Client: The target is an acylphosphatase from Bacillales: MVRKKVTFSGRVQKVGFRLEIYCISQRMKLTGWVKNLKDGSVEAELQGEESQIYFLVNCMQSLKRASVKKMTITELPISEGEENFTIVG

The starting binder is a nanobody: QVQLVETGGGLVQTGGSLRLSCKASGRTSGLLTMGWFRQAPGKERDFVAKIALLPGILTYADSVKGRFTISRDNASNMVYLLMNNLKPEDTAVYYCAAEVLVPVTPKTLVLTLYWGQGTQVTVSS

A model of the two together, with the target as the first chain:
Amino acid sequence: MVRKKVTFSGRVQKVGFRLEIYCISQRMKLTGWVKNLKDGSVEAELQGEESQIYFLVNCMQSLKRASVKKMTITELPISEGEENFTIVG
Amino acid sequence: QVQLVETGGGLVQTGGSLRLSCKASGRTSGLLTMGWFRQAPGKERDFVAKIALLPGILTYADSVKGRFTISRDNASNMVYLLMNNLKPEDTAVYYCAAEVLVPVTPKTLVLTLYWGQGTQVTVSS
């Protein structure tokens, strides 16, 4: 059980990117959130099994309708009791 | 700290086939994707194909769909590009590329792009 902040930059807004993250998070039993940032990037916090987080990240890197040019992943403290994944903006 | 070495380039006639190979070595623990780009004389470097290694997702440029196949040996960091039905417009230097999550601090990984040296593919009429 780990928690990570992931920032995706490039052509990642208005291409169904956050919805895809949500769908994969449900399959991988990940909790957290995803939002669009004003600078055009997408930011997510993902909590769950580390291998499932990297599976999601790799899927998003390969999403045909998007173009991820930069990605940063930062370790975060676990949020105890988190049960849901939310699209927050 | 990732090295990419291409092999398999050469001269072929229109309609012919080639298979390019790329081996990744060094610090490969954060490897996410491997793929191929090409650069024709006087042009920008263009995407050809890539594979996302964990889920095995394949992506192709429209210009090569149905003719080129990217694949990976699951037991190694070897990636192949099988190029069939080659055309003169496929003439280019072909570069292997890899996207690797590399630690920049103990808590932060950054996606980093590595390139091979390139291998020439020439398709004659």

Where do they meet?

Consultant: At a target helix bearing Y54, F55, N58, C59, Q61 and S62, and a neighbouring strand running from M71 to E75. The binder's CDR1 and CDR2 face the helix, while CDR3 follows the strand and also reaches the helix. Numbering is sequential along each chain, with no antibody scheme. All structures and binding effects here are computed, not measured. Each design is compared with the parent, the best one so far.

Client: Binder L101, in CDR3, rests against target Y54 and I73. Would you expect L to I at position 101 to help engagement?

Consultant: No, it should hinder it severely. No reliable pose emerges. Isoleucine branches closer to the backbone, so it probably fits poorly between helix and strand despite being equally hydrophobic.

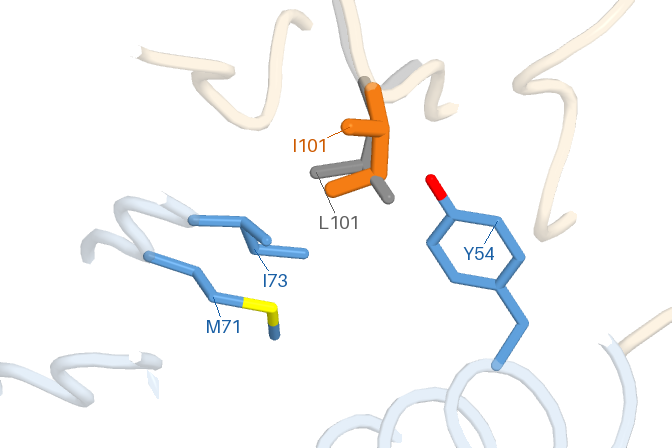
L to I at position 101 near target Y54, M71 and I73, with the old side chain gray, the new one orange and target residues blue. Only one of the repeated predictions is pictured each time, with dashes for its possible hydrogen bonds; some don't hold up in repeat predictions, and the text doesn't count them.

Client: Take L to N at position 101 with L to M at position 111. Binder L111 lies against target M71, and their backbones hydrogen-bond. Is binding increased, decreased or unchanged?

Consultant: Greatly decreased, by prediction, and the pose is uncertain. Polar asparagine plausibly suits the Y54 and I73 patch badly, but either replacement could be responsible.

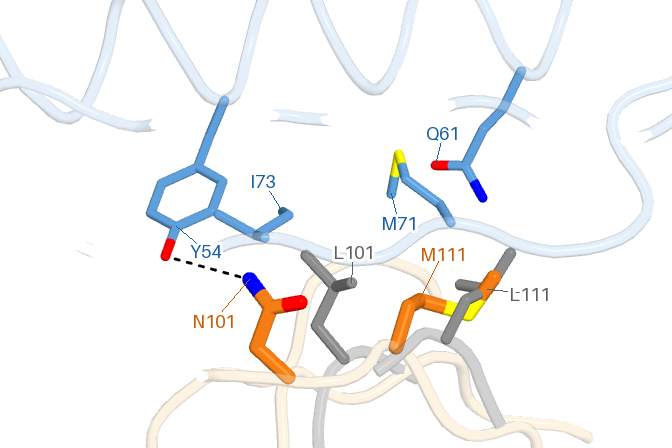
L to N at position 101 and L to M at position 111, near target Y54, Q61, M71 and I73.

Client: I need a binder at least as good as the parent. Binder L32, in CDR1, touches target N58 and hydrogen-bonds to it through the backbone. Does L to P at position 32 clear that bar?

Consultant: No, it is predicted to fall short. P32 keeps no stable contact with the target. Proline lacks a backbone NH and restricts the loop, which may disrupt that bond.

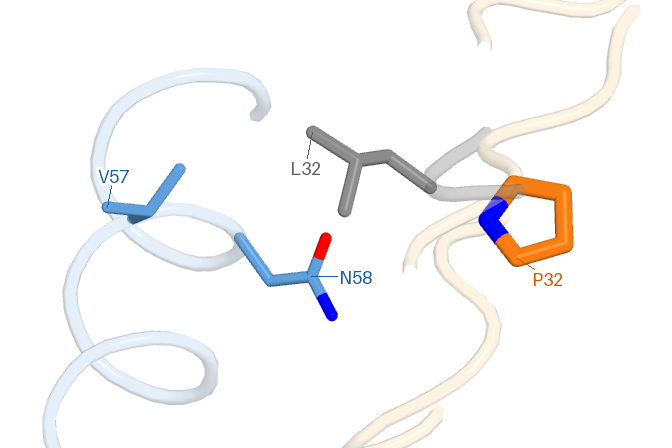
L to P at position 32, near target V57 and N58.

Client: Binder L109, in CDR3, leans on target Y54 and pairs backbones with I73. Should L to D at position 109 help?

Consultant: Yes, it should, and this becomes the parent. D109 keeps the backbone bond but loses the Y54 contact. That side-chain contact seems dispensable, though the contacts don't explain the gain.

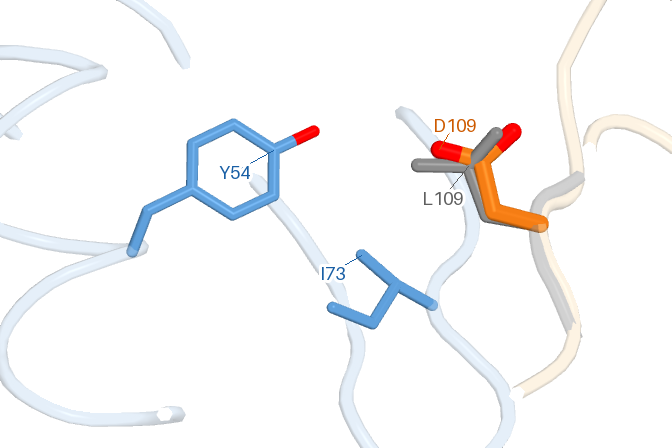
L to D at position 109, near target Y54 and I73.

Client: Binder L53, in CDR2, only grazes target N58. How would you classify L to I at position 53?

Consultant: Predicted binding is increased, so I53 joins D109 in the parent. The backbones of binder I53 and L54 now hydrogen-bond to N58. The earlier branching may settle the loop into a shape that meets the asparagine's amide.

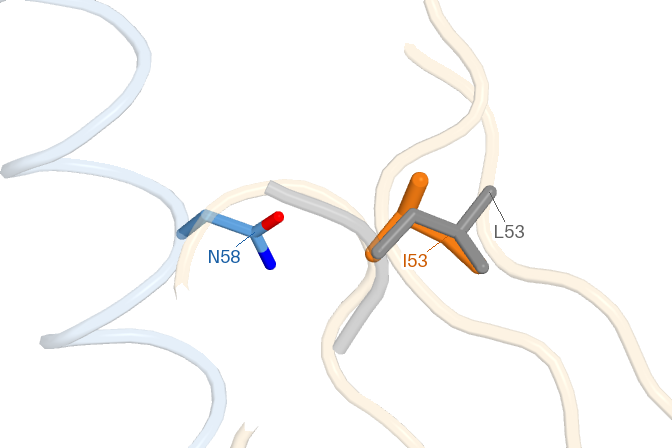
L to I at position 53, near target N58.

Client: Binder L32 holds target N58, and T108 in CDR3 hydrogen-bonds to target T74. Does L to I at position 32 with T to A at position 108 at least match the parent?

Consultant: No, the prediction falls far short, without a dependable pose. Isoleucine may distort CDR1, and alanine lacks threonine's hydroxyl, but this pair cannot separate those effects.

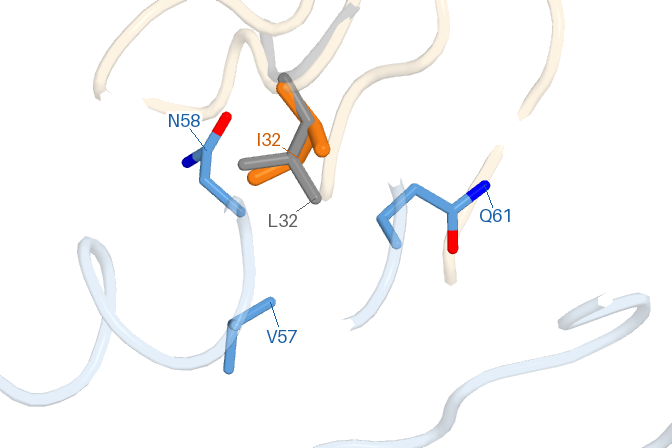
L to I at position 32, near target V57, N58 and Q61.

Client: Binder L54 nestles against target Y54, F55 and N58, with a backbone bond to N58. Would L to V at position 54 help?

Consultant: No, it should hinder engagement badly. V54 retains only the F55 contact. Valine is probably too short to span this stretch of helix, and the N58 bond disappears too.

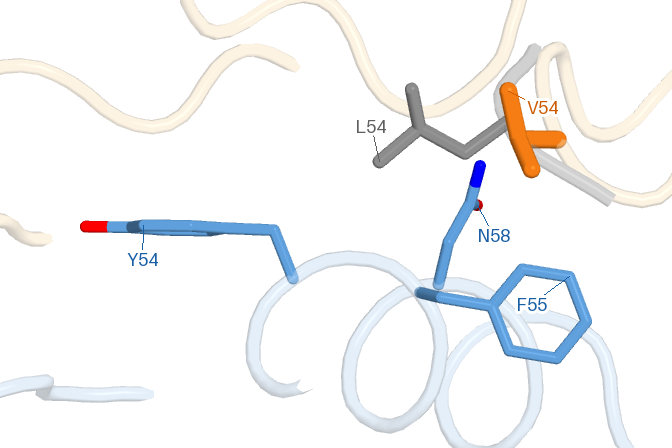
L to V at position 54, near target Y54, F55 and N58.

Client: Classify L to A at position 32 with T to I at position 59. Binder L32 still engages target N58, while binder T59, in CDR2, brushes target S62.

Consultant: Predicted binding is sharply decreased, and the binder has no clear placement. Losing leucine's bulk may leave CDR1 unsupported, although the isoleucine could also contribute.

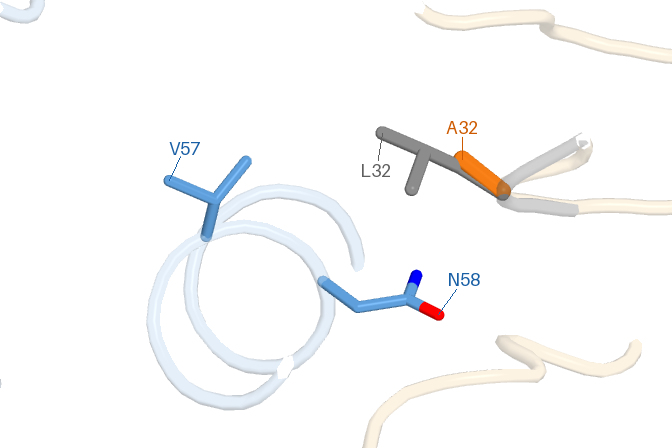
L to A at position 32, laid onto the parent's pose, near target V57 and N58.

Client: Binder A52, in CDR2, makes glancing contact with target N58 and S62. Does A to D at position 52 clear the bar?

Consultant: No, it is predicted to miss widely, with no trustworthy pose. There is probably too little room beside the helix for a larger side chain, especially a charged one.

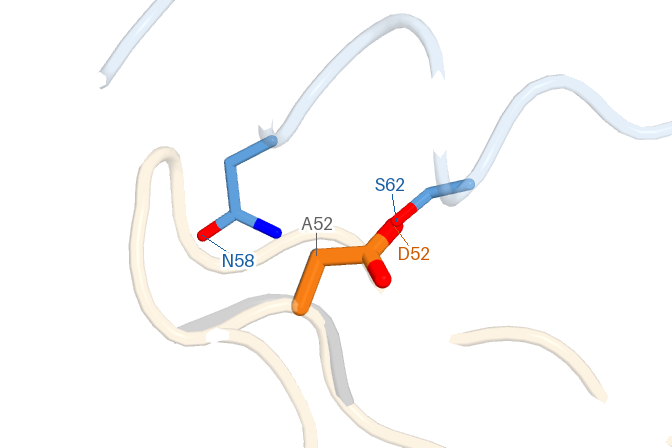
A to D at position 52, laid onto the parent's pose, near target N58 and S62.

Client: Binder P55, in CDR2, sits against target F55, N58 and C59, and D109 pairs backbones with target I73. Would P to T at position 55 with D to L at position 109 help?

Consultant: Yes, it should help greatly, and the new parent carries T55, I53 and the original L109. T55 keeps proline's contacts and adds a backbone bond to N58, plausibly because threonine has a backbone NH. L109 regains Y54.

The interface also shifts. Binder L32 moves its side-chain contact from N58 to Q61, T33 meets Q61, and I57 meets S62, while binder L54 leaves F55 and E99 keeps only its hydrogen bond to Q61. Threonine is the likelier cause, since aspartate earlier outperformed leucine at 109, but it is not isolated.

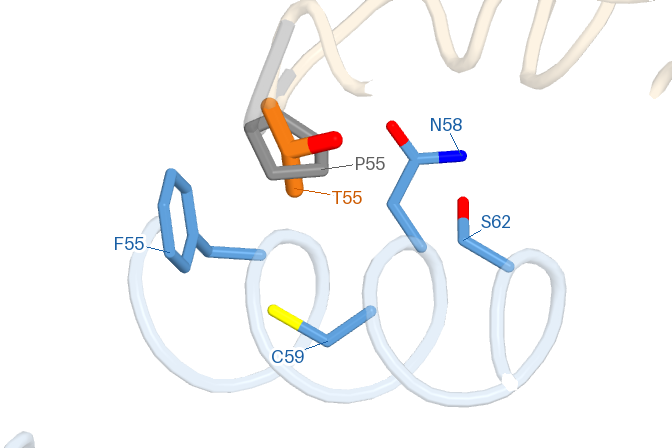
P to T at position 55, near target F55, N58, C59 and S62.

Client: Binder L54 now touches target Y54 and N58, and V110 in CDR3 skims target M71 and T72. Classify L to F at position 54 with V to F at position 110.

Consultant: Decreased, in the prediction. Both phenylalanines keep the old contacts and binder A52 closes on N58, but binder L32, T33 and K50 lose their hold on target Q61. The added bulk may tilt the binder, though neither ring can be singled out.

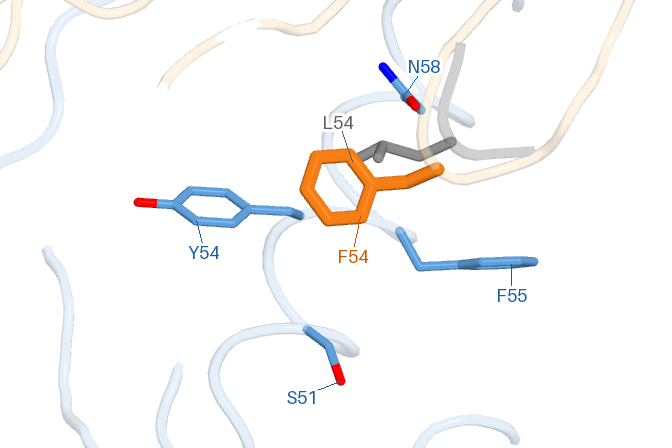
L to F at position 54, near target S51, Y54, F55 and N58.

Client: Binder T55 contacts target F55, N58 and C59, and binder I57 contacts S62. Does T to M at position 55 with I to V at position 57 meet the bar?

Consultant: No, it is expected to fall far below. M55 keeps F55 and C59 but loses N58, backbone bond included. V57 has no lasting contact, and binder T33 leaves Q61. Long methionine may displace the loop, or shorter valine may leave it unsupported.

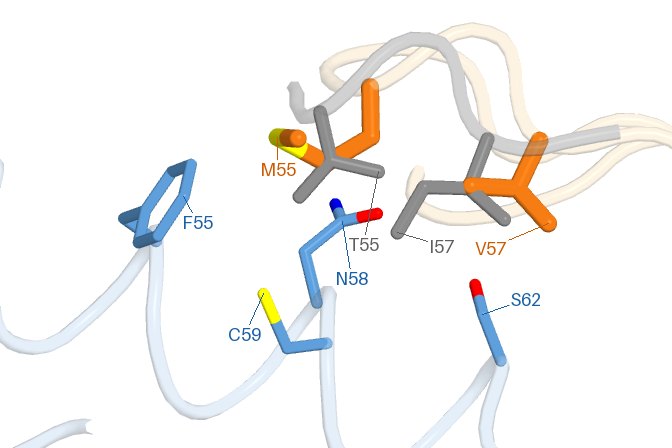
T to M at position 55 and I to V at position 57, near target F55, N58, C59 and S62.

Client: Binder A52 skirts target N58 and S62, while K107 in CDR3 lies against target E75 and pairs backbones with it. Would A to G at position 52 with K to R at position 107 help?

Consultant: No, predicted engagement seems unaffected, so the parent stays. R107 keeps lysine's contacts, and G52 only brushes N58. Binder T55 gains a further bond to N58, while T33 loses Q61. Glycine probably fits because it adds no bulk.

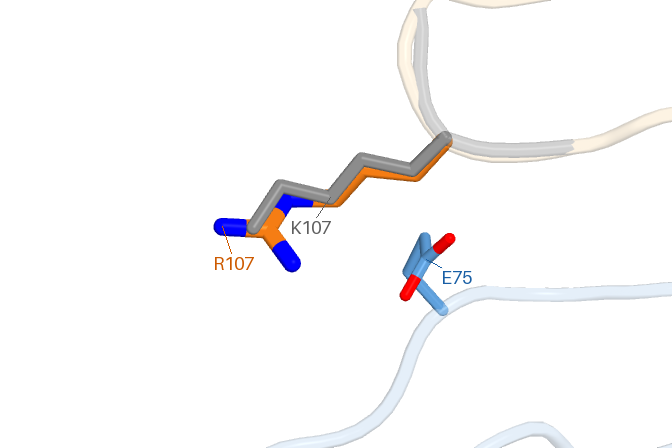
K to R at position 107, near target E75.

Client: Binder V110 sits lightly beside target M71 and T72. What does V to E at position 110 do to binding?

Consultant: It is predicted to be about unchanged, and V110 stays. E110 makes the same faint contacts, although binder L109 loses Y54. The side chain probably points toward solvent, where a charge is tolerated.

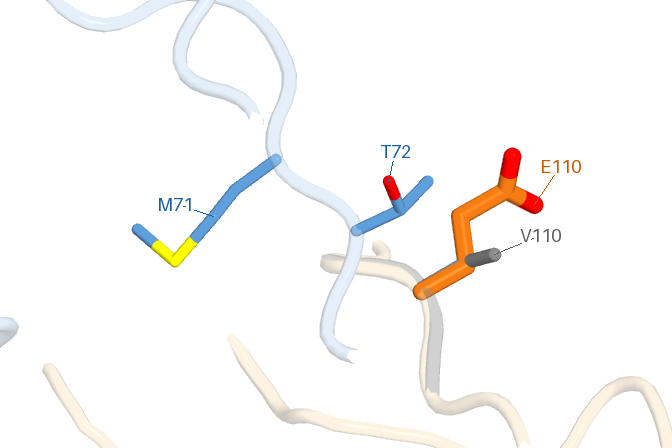
V to E at position 110, near target M71 and T72.

Client: Binder E99, in CDR3, hydrogen-bonds to target Q61. Does E to Q at position 99 clear the bar?

Consultant: Yes, it roughly matches the parent in prediction, without replacing it. Q99 keeps the bond, suggesting that a polar partner is enough and the charge is unnecessary.

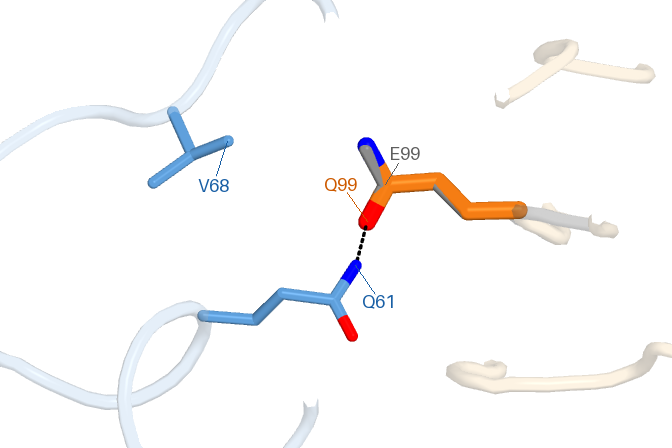
E to Q at position 99, near target Q61 and V68.

Client: Binder A52 is only just in reach of target N58 and S62. Should A to T at position 52 help?

Consultant: No, it should hinder engagement severely. T52 presses against Q61 and S62, and binder L32 now touches target V57 and N58, but both L32 and T55 lose their backbone bonds to N58. As with aspartate, extra bulk seems the problem, here wedging the loops out of position.

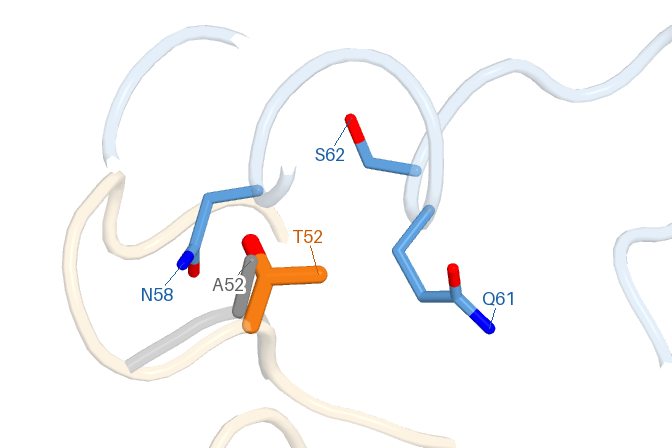
A to T at position 52, near target N58, Q61 and S62.

Client: Binder L32 bonds to target N58 and touches Q61, while L111 pairs with and rests on target M71. Classify L to V at position 32 with L to F at position 111.

Consultant: Predicted binding is greatly decreased, with no convincing pose. Valine may underfill its space, or phenylalanine may crowd the strand. The blame cannot be divided.

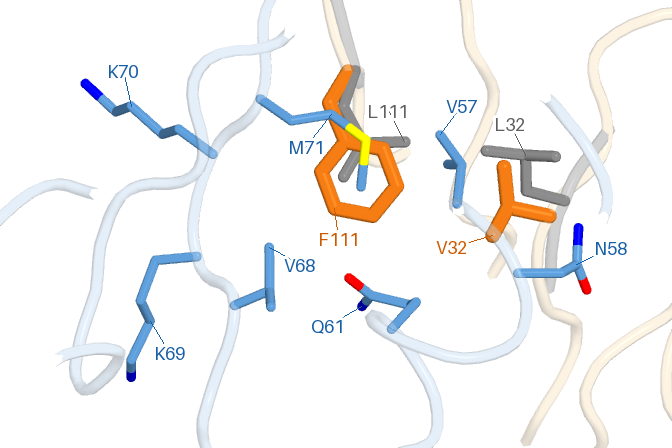
L to V at position 32 and L to F at position 111, near target V57, N58, Q61, V68, K69, K70 and M71.

Client: Binder K107 meets target E75 through both side chain and backbone. Is K to G at position 107 at least as good as the parent?

Consultant: Yes, it is predicted to be about equal, and the parent stays. G107 keeps only the backbone bond, binder T108 loses its bond to T74, and T33 loses Q61. The backbone pairing apparently matters more than those side-chain contacts.

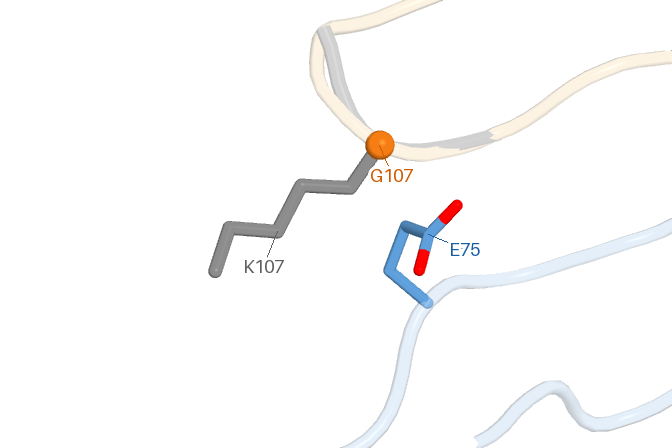
K to G at position 107, near target E75.

Client: Which design is best overall?

Consultant: The one with L to I at position 53 and P to T at position 55. Its modelled interface is confident, and its predicted binding is far better than the start's. Its sequence is: QVQLVETGGGLVQTGGSLRLSCKASGRTSGLLTMGWFRQAPGKERDFVAKIAILTGILTYADSVKGRFTISRDNASNMVYLLMNNLKPEDTAVYYCAAEVLVPVTPKTLVLTLYWGQGTQVTVSS

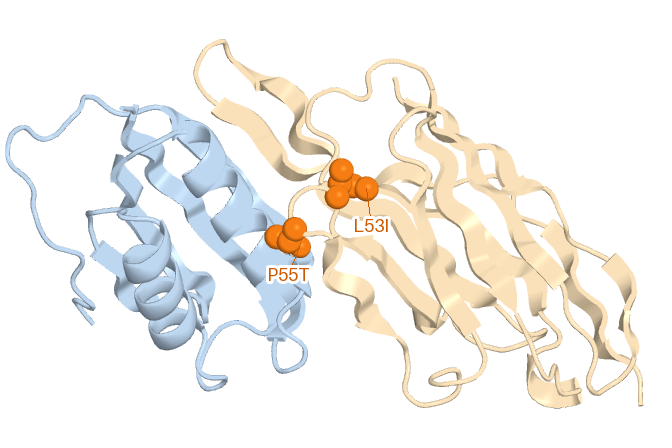
The final complex, with the target pale blue, the binder pale orange and side chains that differ from the start as orange spheres.

Client: So what does this target want from a binder?

Consultant: The predictions favor surrounding target N58 with backbone hydrogen bonds from binder positions 32, 53, 54 and 55. That goes with isoleucine at 53, threonine at 55, leucine at 32 and 54, and nothing larger than alanine at 52. Target Q61 takes hydrogen bonds from binder K50 and from glutamate or glutamine at 99.

In CDR3, they favor leucine at 101 against target Y54 and I73, with binder positions 107, 109 and 111 pairing backbones with target E75, I73 and M71. Side chains at 107, 109 and 110 look forgiving, whereas L111 is worth keeping, although it is only ever replaced in pairs.

They disfavor bulk at 52, proline at 32, and even the mild-looking valine at 54 or isoleucine at 101. Extra contact appears to be a poor trade when it costs the bonds to target N58.